# Antibody Fv design against ribose-5-phosphate isomerase from Clostridium kluyveri

Target sequence: MKRYFTDKEKVYCKIIDILCEYKGLHKQDLLQILKDRSCKHLYFLLIKKYKCCDLELIQKDFPLLNKNNIKNNIKKAEEKLLLNKHIREMYFEAEEILNKAK

Starting Fv, with each chain numbered sequentially: VH: QVQLVESGPALVKPTQTLTLTCSFSGFSLSTSRMSVSWIRQPPGKALEWLALIGIFGRKFYSSSLKTRLTISKDTSKSQVVLTMTNMDPVDTATYYCARVNLRASSGKYALDLWGRGTLVTVSS VL: QPVLTQPPSASGTPGQRVTISCSGSSSNIGSSYVSWYQQVPGTAPKLLIYGDERDGSGVPDRFSGSKSATSASLAISGLQSEDEADYYCAAVGSSYSPDQVFGGGTKLTVL

This is the structural model for those sequences.
């Protein structure tokens, strides 16, 4: 399996699709991803995991995020991963879906 | 099977910096989920939690030892490193690394796999 | 930061049921699940109990755990000579940090 040859934009779009599916969101409602606490944490965990943290990529959907915002949200999301069973279950389910795309 | 092995010096002089390495091995463990906590046990005494590094690199330290501890992870080498500065004879202990298990069915994380430990003696 | 308190020792004879207590506070035991670790002298600790589950396939069903708002108990039924060890309770000490807080340990002697 050669994950390194996957287009980052394609992986990022799959991350967004998973988040929208979990919360019943349409892609035009992407701002709701950051308003829902669990969805927000999951977003930041997944972009970190799959190395989709390029600021230009993220700012197309969330133009107010900067490098410090992203860094701090990833740190907070990992704290929740350690302390919240629901966040862990959602994360590992999403990770499995994304890894099967190979 | 999955194993953790601690390595480092058996003897350290006061004021020196201790560097300990925790190495993962085994084909059932993914380096993408490598998360480790360090715990120590002075001879004949209780366990003391020191530090934790998460699968994404978030670092946590014991509040009493925070200024002396640094934890880091190299996923390419399947290693986690703990550094503790300004060692003192009271820091003599067996040092363990333990796997952080996030898949427990209840509550918060557990430490489900421990290395055999390495005794570090701090003496002049 | 609250210390988890365990009796320093406990004992029983083979076949008996023994309980080991762990006293804490609502901020540690009350807010998280309690883990129990077994440490045979000269060896590393081994996870026995996390919450309401025994750890893995290697922990006999005669080990069980329970908790209340400020305390926890490890019960060992059908006590066997190989159960002679030190036992530690642990909890995550707050809602905002993953710090583990360990009890002082209980030395169990099988008579």
């Amino acid at each position: 399996m050669k994950r390194y040859f996957t287009d980052k934009e394609k992986v990022y779009c799959k991350i967004i699709d998973i988040l929208c599916e979990y919360k019943g969101l349409h892609k035009q409602d992407l701002l709701q991803i950051l308003k829902d606490r669990s969805c927000k944490h999951l977003y930041f965990l997944l972009i970190k995991k799959y190395k989709c943290c390029d600021l230009e990529l993220i700012q197309k959907d969330f133009p107010l995020l900067n490098k410090n915002n992203i860094k701090n949200n990833i740190k907070k999301a990992e704290e929740k991963l350690l302390l919240n069973k629901h966040i862990r279950e959602m994360y590992f389910e999403a990770e499995e879906i994304l890894n099967k795309a190979k | 099977q999955v194993q953790l092995v601690e390595s480092g010096p058996a003897l350290v002089k006061p004021t020196q910096t201790l560097t300990l390495t925790c190495s993962f091995s085994g084909f059932s463990l993914s380096t993408s989920r490598m998360s480790v906590s360090w715990i120590r046990q002075p001879p004949g005494k209780a366990l003391e939690w020191l530090a934790l590094i998460g699968i994404f690199g978030r670092k946590f330290y014991s509040s009493s030892l925070k200024t002396r501890l640094t934890i880091s992870k190299d996923t390419s080498k399947s290693q986690v490193v703990l550094t503790m500065t300004n060692m003192d004879p009271v820091d003599t202990a067996t040092y363990y690394c333990a796997r952080v298990n996030l898949r427990a069915s209840s509550g918060k994380y557990a430490l489900d796999l421990w290395g055999r430990g390495t005794l570090v003696t701090v003496s002049s | 930061q609250p210390v988890l308190t365990q009796p320093p020792s406990a004992s029983g004879t083979p076949g008996q049921r023994v309980t080991i207590s762990c006293s804490g506070s609502s901020s540690n035991i009350g807010s998280s699940y309690v883990s129990w670790y077994q440490q045979v002298p000269g060896t590393a600790p081994k996870l026995l109990i996390y919450g309401d589950e025994r750890d893995g396939s290697g922990v006999p069903d005669r080990f069980s755990g329970s908790k209340s708002a400020t305390s926890a108990s490890l019960a060992i039924s059908g006590l066997q000579s190989e159960d002679e060890a030190d036992y530690y309770c642990a909890a995550v000490g707050s809602s905002y940090s993953p710090d583990q807080v360990f009890g002082g340990g209980t030395k169990l002697t099988v008579l």

The structures and binding effects described here are a prediction model's plausible estimates, and none was measured.

## Round 1

The first replacements were heavy G57D, K59E and G107L, and light Y33D. The backbones of heavy G57 and G107 had hydrogen-bonded to target E78 and R88, respectively, while the other two residues had no stable contact.

Predicted affinity was higher, and this design became the parent. Heavy L107 kept its backbone bond and packed against target K85, R88, E89 and F92, while light D33 formed a salt bridge with target K85. Heavy D57 and E59 made no lasting contact. Added packing and charge pairing probably outweighed the backbone bonds lost at target E78.

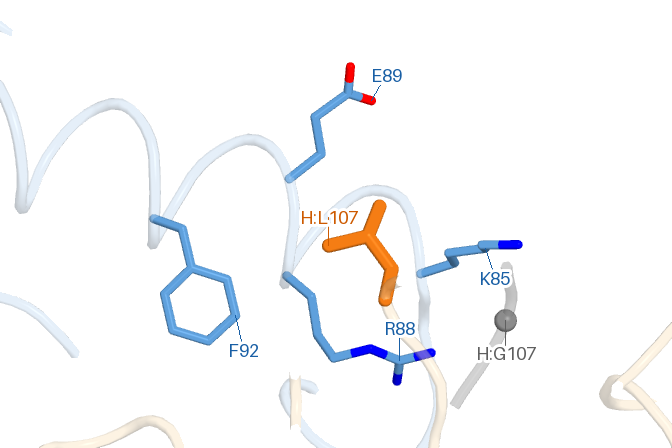
Heavy G107L beside target K85, R88, E89 and F92, with the old binder overlaid on the new pose, the old residue gray, the new one orange and target residues blue. Each close-up shows one of several predicted models, with close polar atoms joined by dashes; some don't hold up in repeat predictions, and the text doesn't count them.

## Round 2

Heavy R33V and F56E were combined with light P98A. Heavy R33 had touched target F92 and paired with E95, heavy F56 had nestled among target L45, K48, K49, E78, L81 and Y91, and light P98 had rested on target E79, L82 and L83.

The set was predicted to diminish binding sharply, and no reliable complex emerged. A carboxylate in a largely hydrophobic pocket, beside target E78, was a likely liability.

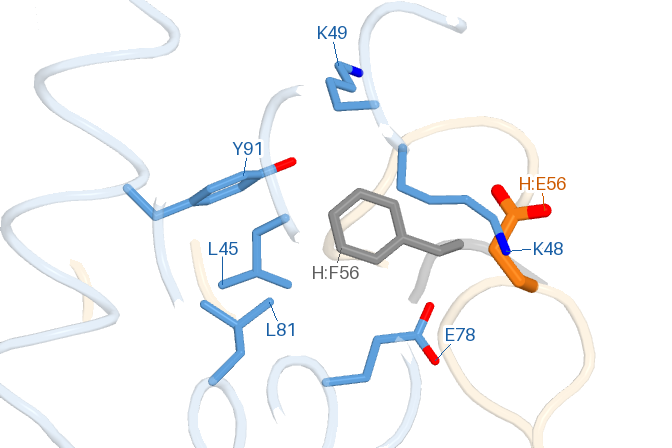
Heavy F56E with target L45, K48, K49, E78, L81 and Y91.

## Round 3

This round introduced heavy L102H and Y109R with light S95A and Y96A. Heavy L102 had packed against target R88 and F92, and heavy Y109 against target L82. Both light residues had grazed target L83.

Predicted affinity was far lower, with no dependable pose. Polar side chains may have suited these nonpolar contacts poorly, particularly an arginine near target R88.

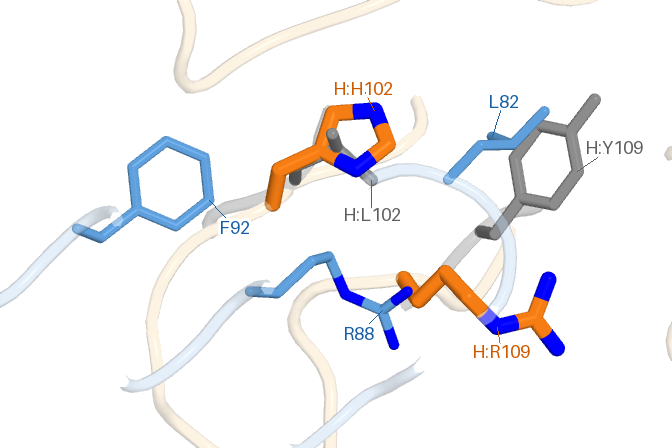
Heavy L102H and Y109R with target L82, R88 and F92.

## Round 4

Heavy S32D and S106F accompanied light S95T. Heavy S32 had hydrogen-bonded to target Y91 and E95, whereas heavy S106 had only brushed target K85, and light S95 target K80 and L83.

Together they were predicted to diminish binding. Heavy D32 gained a salt bridge with target K49 but sat close to target E95, where repulsion may have cancelled the benefit. Heavy F106 found no stable partner, and light T95 remained peripheral.

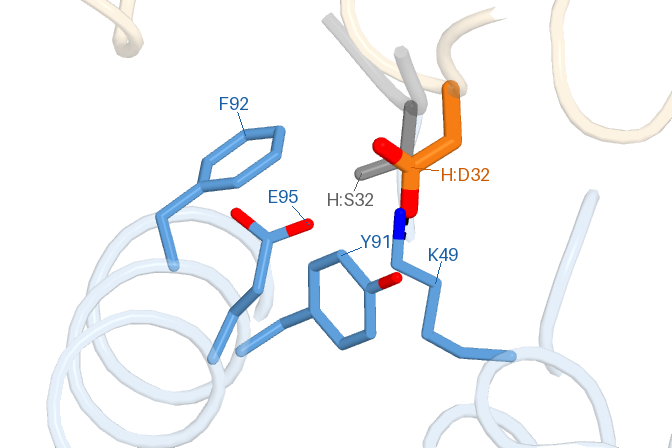
Heavy S32D with target K49, Y91, F92 and E95.

## Round 5

The replacements were heavy I55S and light S32Q and G93D. Heavy I55 had leaned on target L82, light S32 had skimmed target L83, and light G93 had no consistent contact.

This combination was predicted to boost binding greatly and became the parent. Heavy S55 made a backbone hydrogen bond to target E78. Light Q32 packed on target L83 and bonded to its backbone, while light D93 stayed unengaged. Heavy S30 and S32 gained bonds to target K49, although heavy R33 lost its salt bridge. The smaller serine may have let CDR-H2 settle closer as glutamine extended the light chain's reach.

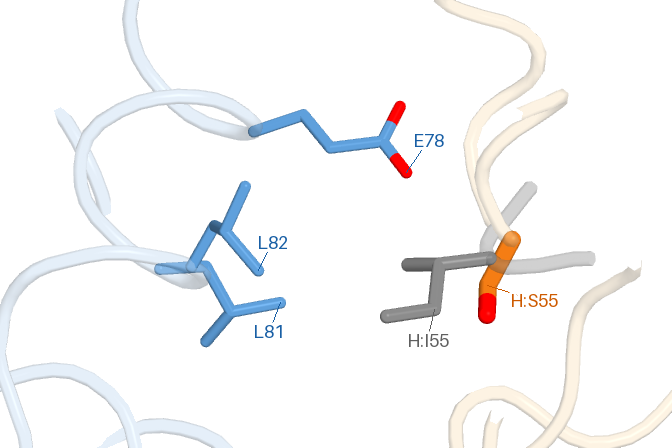
Heavy I55S with target E78, L81 and L82.

## Round 6

Heavy S30D, T31L, S32A and R58Q came next. The first three positions had touched target K49, with heavy S32 also bonding to target E95. Heavy R58 had lain along target K75 and E78, bonded to the K75 backbone and paired with target E79.

Predicted affinity was lower. Heavy Q58 kept the packing but lost the salt bridge and the bond to target K75, and the replaced CDR-H1 residues largely let go. Losing these polar links plausibly explained the decline.

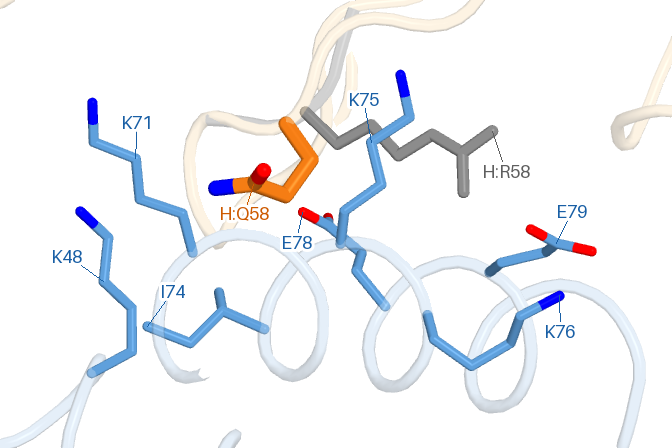
Heavy R58Q with nearby target residues, including I74, K75, E78 and E79.

## Round 7

Three replacements fell in CDR-H3: heavy L102P, S106P and L107V. The leucines had covered target R88, E89 and F92 between them, and the backbones of heavy S106 and L107 had bonded to target K85 and R88.

The model predicted much lower affinity. Both backbone bonds disappeared, and heavy P102 touched only target F92, though heavy V107 still packed. Proline restricts the backbone and lacks an amide hydrogen, so two of them may have distorted the loop.

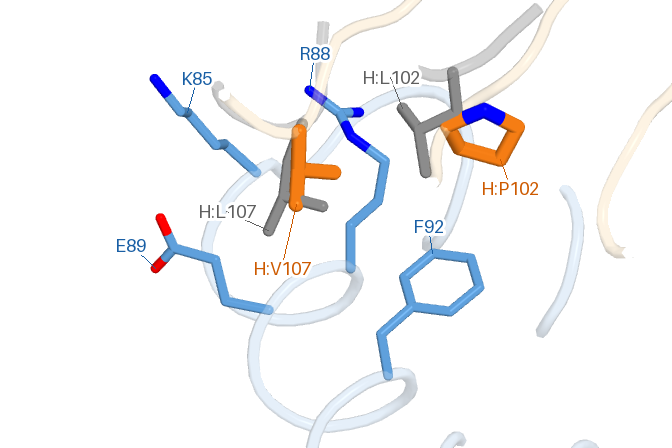
Heavy L107V and L102P with target K85, R88, E89 and F92.

## Round 8

Heavy S32V, F56L and L107E were joined by light V92P. Heavy S32 had bridged target K49 and E95, heavy F56 had filled the pocket by target L45 and Y91, and heavy L107 had lain against target R88 and E89. Light V92 had touched target L83.

Binding was predicted to diminish steeply, and the Fv could not be placed reliably. Possible causes included the lost hydroxyl, the lost aromatic ring and a new acid beside target E89.

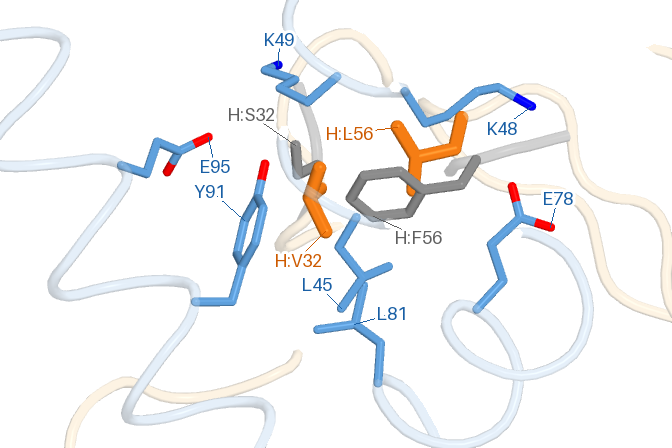
Heavy F56L and S32V with target L45, K48, K49, E78, L81, Y91 and E95.

## Round 9

Heavy F56L returned with heavy D57E and R58T and light P98K. In the parent, heavy F56 occupied its pocket, flanked by salt bridges from heavy D57 to target K48 and heavy R58 to target E79. Light P98 lay on target E79, L82 and L83.

Predicted affinity was much lower. Heavy L56 failed to reach target L81 and Y91, both salt bridges vanished, and light K98 lost target L82. CDR-H2 apparently depended on side-chain length as well as chemistry, since heavy E57 kept the charge but not the pairing.

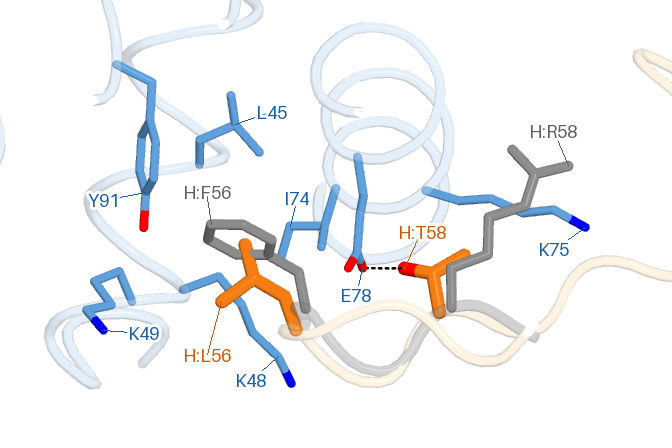
Heavy F56L and R58T with target L45, K48, K49, I74, K75, E78 and Y91.

## Round 10

This round combined heavy F56Y and Y109L with light V92Y. Heavy F56 had sat in the pocket, heavy Y109 against target L82 and R88, and light V92 against target L83.

These replacements were predicted to diminish binding substantially. Heavy Y56 retained the packing and added a hydrogen bond to target Y91, heavy L109 kept both partners, and light Y92 shifted to target L82. Heavy S32, S55 and D57 each lost a polar link, suggesting a disturbed fit, but the contacts did not fully explain so large a drop.

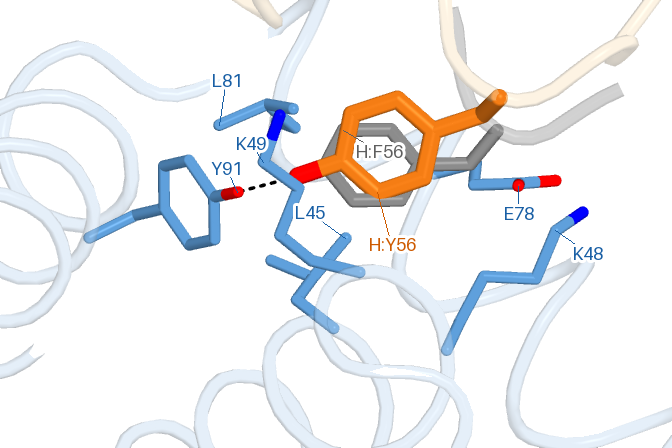
Heavy F56Y with target L45, K48, K49, E78, L81 and Y91.

## Round 11

Heavy S30T, F56V, F60R and L107Y were made together. Heavy S30 had bonded to target K49, heavy F56 had held the pocket, heavy F60 had covered target E78, E79 and L82, and heavy L107 had contacted target R88 and E89.

Predicted affinity fell far below the parent's, leaving no trustworthy pose. Removing both phenylalanines probably stripped CDR-H2 of much of its hydrophobic surface.

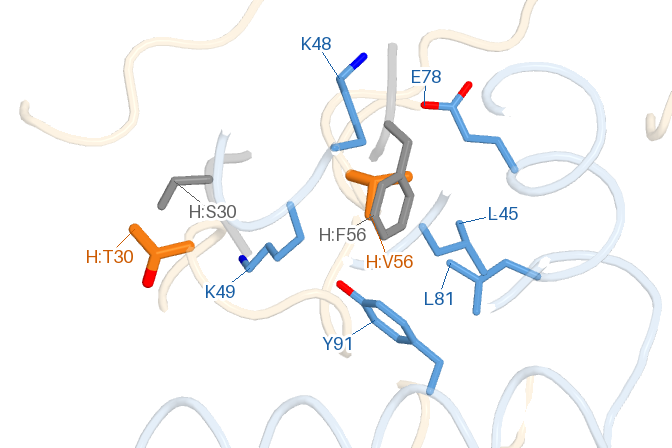
Heavy F56V and S30T with target L45, K48, K49, E78, L81 and Y91.

## Round 12

Here heavy F56V came with heavy S55R and Y109D. Beside the pocket-filling heavy F56, heavy S55 had bonded through its backbone to target E78, while heavy Y109 had packed against target L82 and R88.

The variant had far lower predicted affinity and no well-defined binding position. Valine likely underfilled the pocket, arginine may have crowded the loop, and aspartate offered little to target L82.

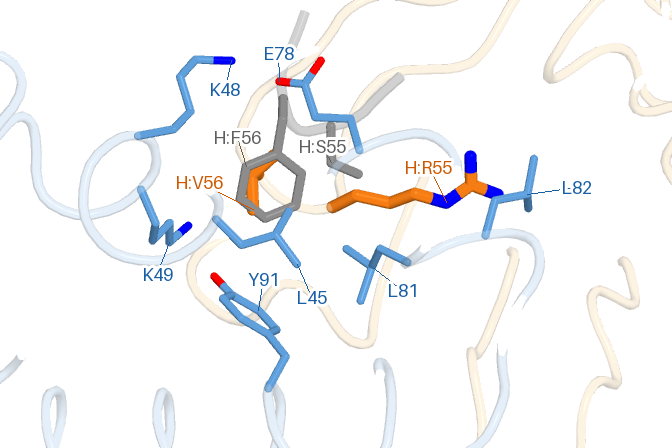
Heavy F56V and S55R with target L45, K48, K49, E78, L81, L82 and Y91.

## Round 13

Heavy S55I and L107G restored starting residues, alongside heavy R58K and Y109F. Heavy S55 and R58 had gripped target E78, with the arginine also engaging target K75 and E79. Heavy L107 and Y109 had both packed against target R88.

A large loss of binding was predicted. Heavy I55 lost the backbone bond, heavy K58 merely touched target E78, and neither heavy G107 nor F109 packed against target R88. Positive charge alone seemed unable to reproduce arginine's network, though the reversions probably contributed too.

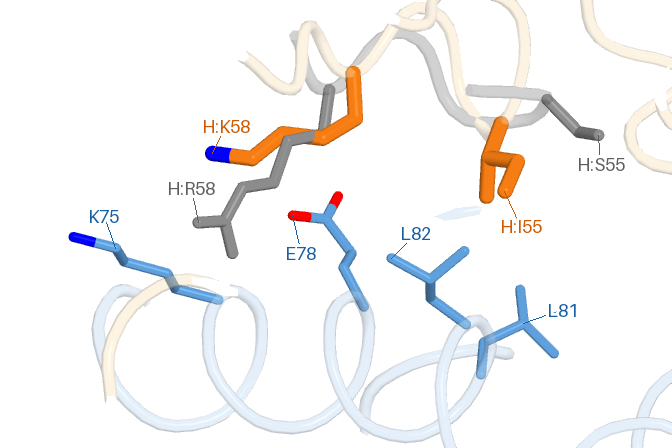
Heavy R58K and S55I with target K75, E78, L81 and L82, the old binder overlaid on the new pose.

## Round 14

The replacements were heavy S30N, S32P, S55Q and Y109E. The three serines had hydrogen-bonded to target K49, E95 and E78 between them, and heavy Y109 had covered target L82 and R88.

They were predicted to diminish binding severely, and the pose was uncertain. Proline removed a bonding hydroxyl, glutamine added bulk where serine had fitted, and glutamate probably suited target L82 poorly.

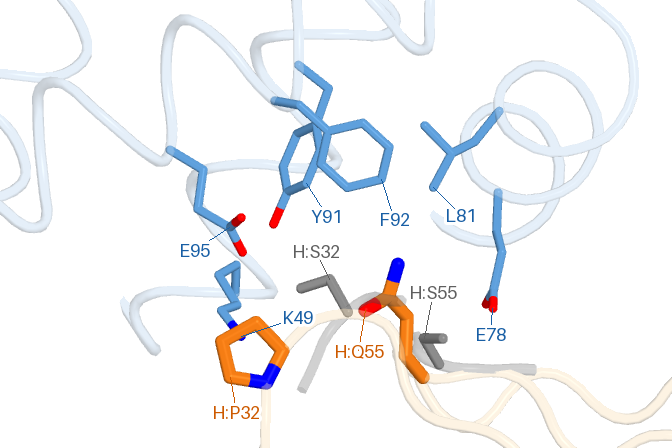
Heavy S32P and S55Q with target K49, E78, L81, Y91, F92 and E95.

## Round 15

Heavy G54R, S106T and Y109G were paired with light S94D. Heavy G54 had grazed target E78, heavy S106 had bonded to target K85, heavy Y109 had rested on target L82 and R88, and light S94 had touched target L83.

Predicted affinity was again far lower, without a credible complex. Arginine may have lacked room, while the missing ring and new acid likely weakened packing on the target's two leucines.

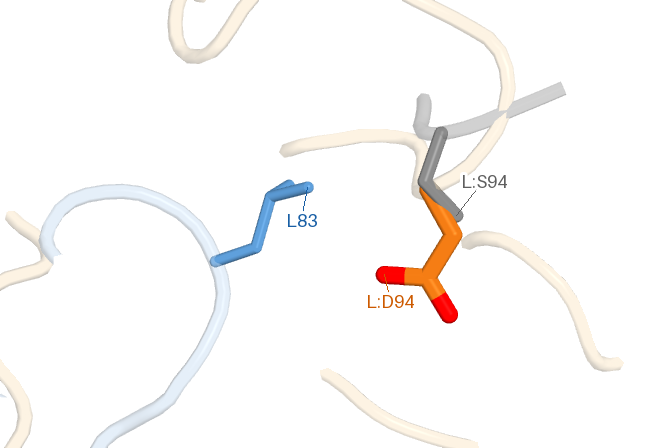
Light S94D beside target L83, with the variant overlaid on the parent's pose.

## What the predictions favor

The best design came from round 5, with a confidently modelled interface and far higher predicted affinity than the start. It carried heavy I55S, G57D, K59E and G107L, and light S32Q, Y33D and G93D.

Final sequence: VH: QVQLVESGPALVKPTQTLTLTCSFSGFSLSTSRMSVSWIRQPPGKALEWLALIGSFDREFYSSSLKTRLTISKDTSKSQVVLTMTNMDPVDTATYYCARVNLRASSLKYALDLWGRGTLVTVSS VL: QPVLTQPPSASGTPGQRVTISCSGSSSNIGSQDVSWYQQVPGTAPKLLIYGDERDGSGVPDRFSGSKSATSASLAISGLQSEDEADYYCAAVDSSYSPDQVFGGGTKLTVL

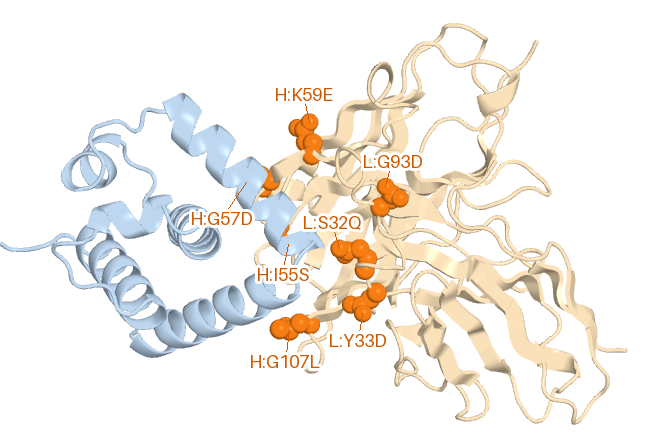
The final complex, with the target pale blue, the binder pale orange and side chains that differ from the start as orange spheres.

Replacements always came in groups, so individual preferences remain inferences. The predictions favored hydrophobic packing on the target's helices, edged by well-placed polar bonds. Heavy F56 filled the pocket formed by target L45, K48, E78, L81 and Y91, and every set that replaced it fared much worse, even with tyrosine. Around it, the favored residues were a small serine at heavy 55, aspartate at heavy 57 for target K48, and arginine at heavy 58 for target E79.

Heavy F60 and Y109 supplied aromatic cover for target L82, and heavy L102 and L107 supplied aliphatic packing around target R88, E89 and F92. Light Q32, V92, S94 and P98 surrounded target L83, while serines at heavy 30 and 32 bonded to target K49, the latter also to E95.

The predictions argued against charges on the hydrophobic patches, acids beside target E89 or E95, prolines in the contacting heavy loops, and bulk at heavy 55. Even sets with conservative replacements did poorly when the surrounding hydrogen bonds and salt bridges were lost.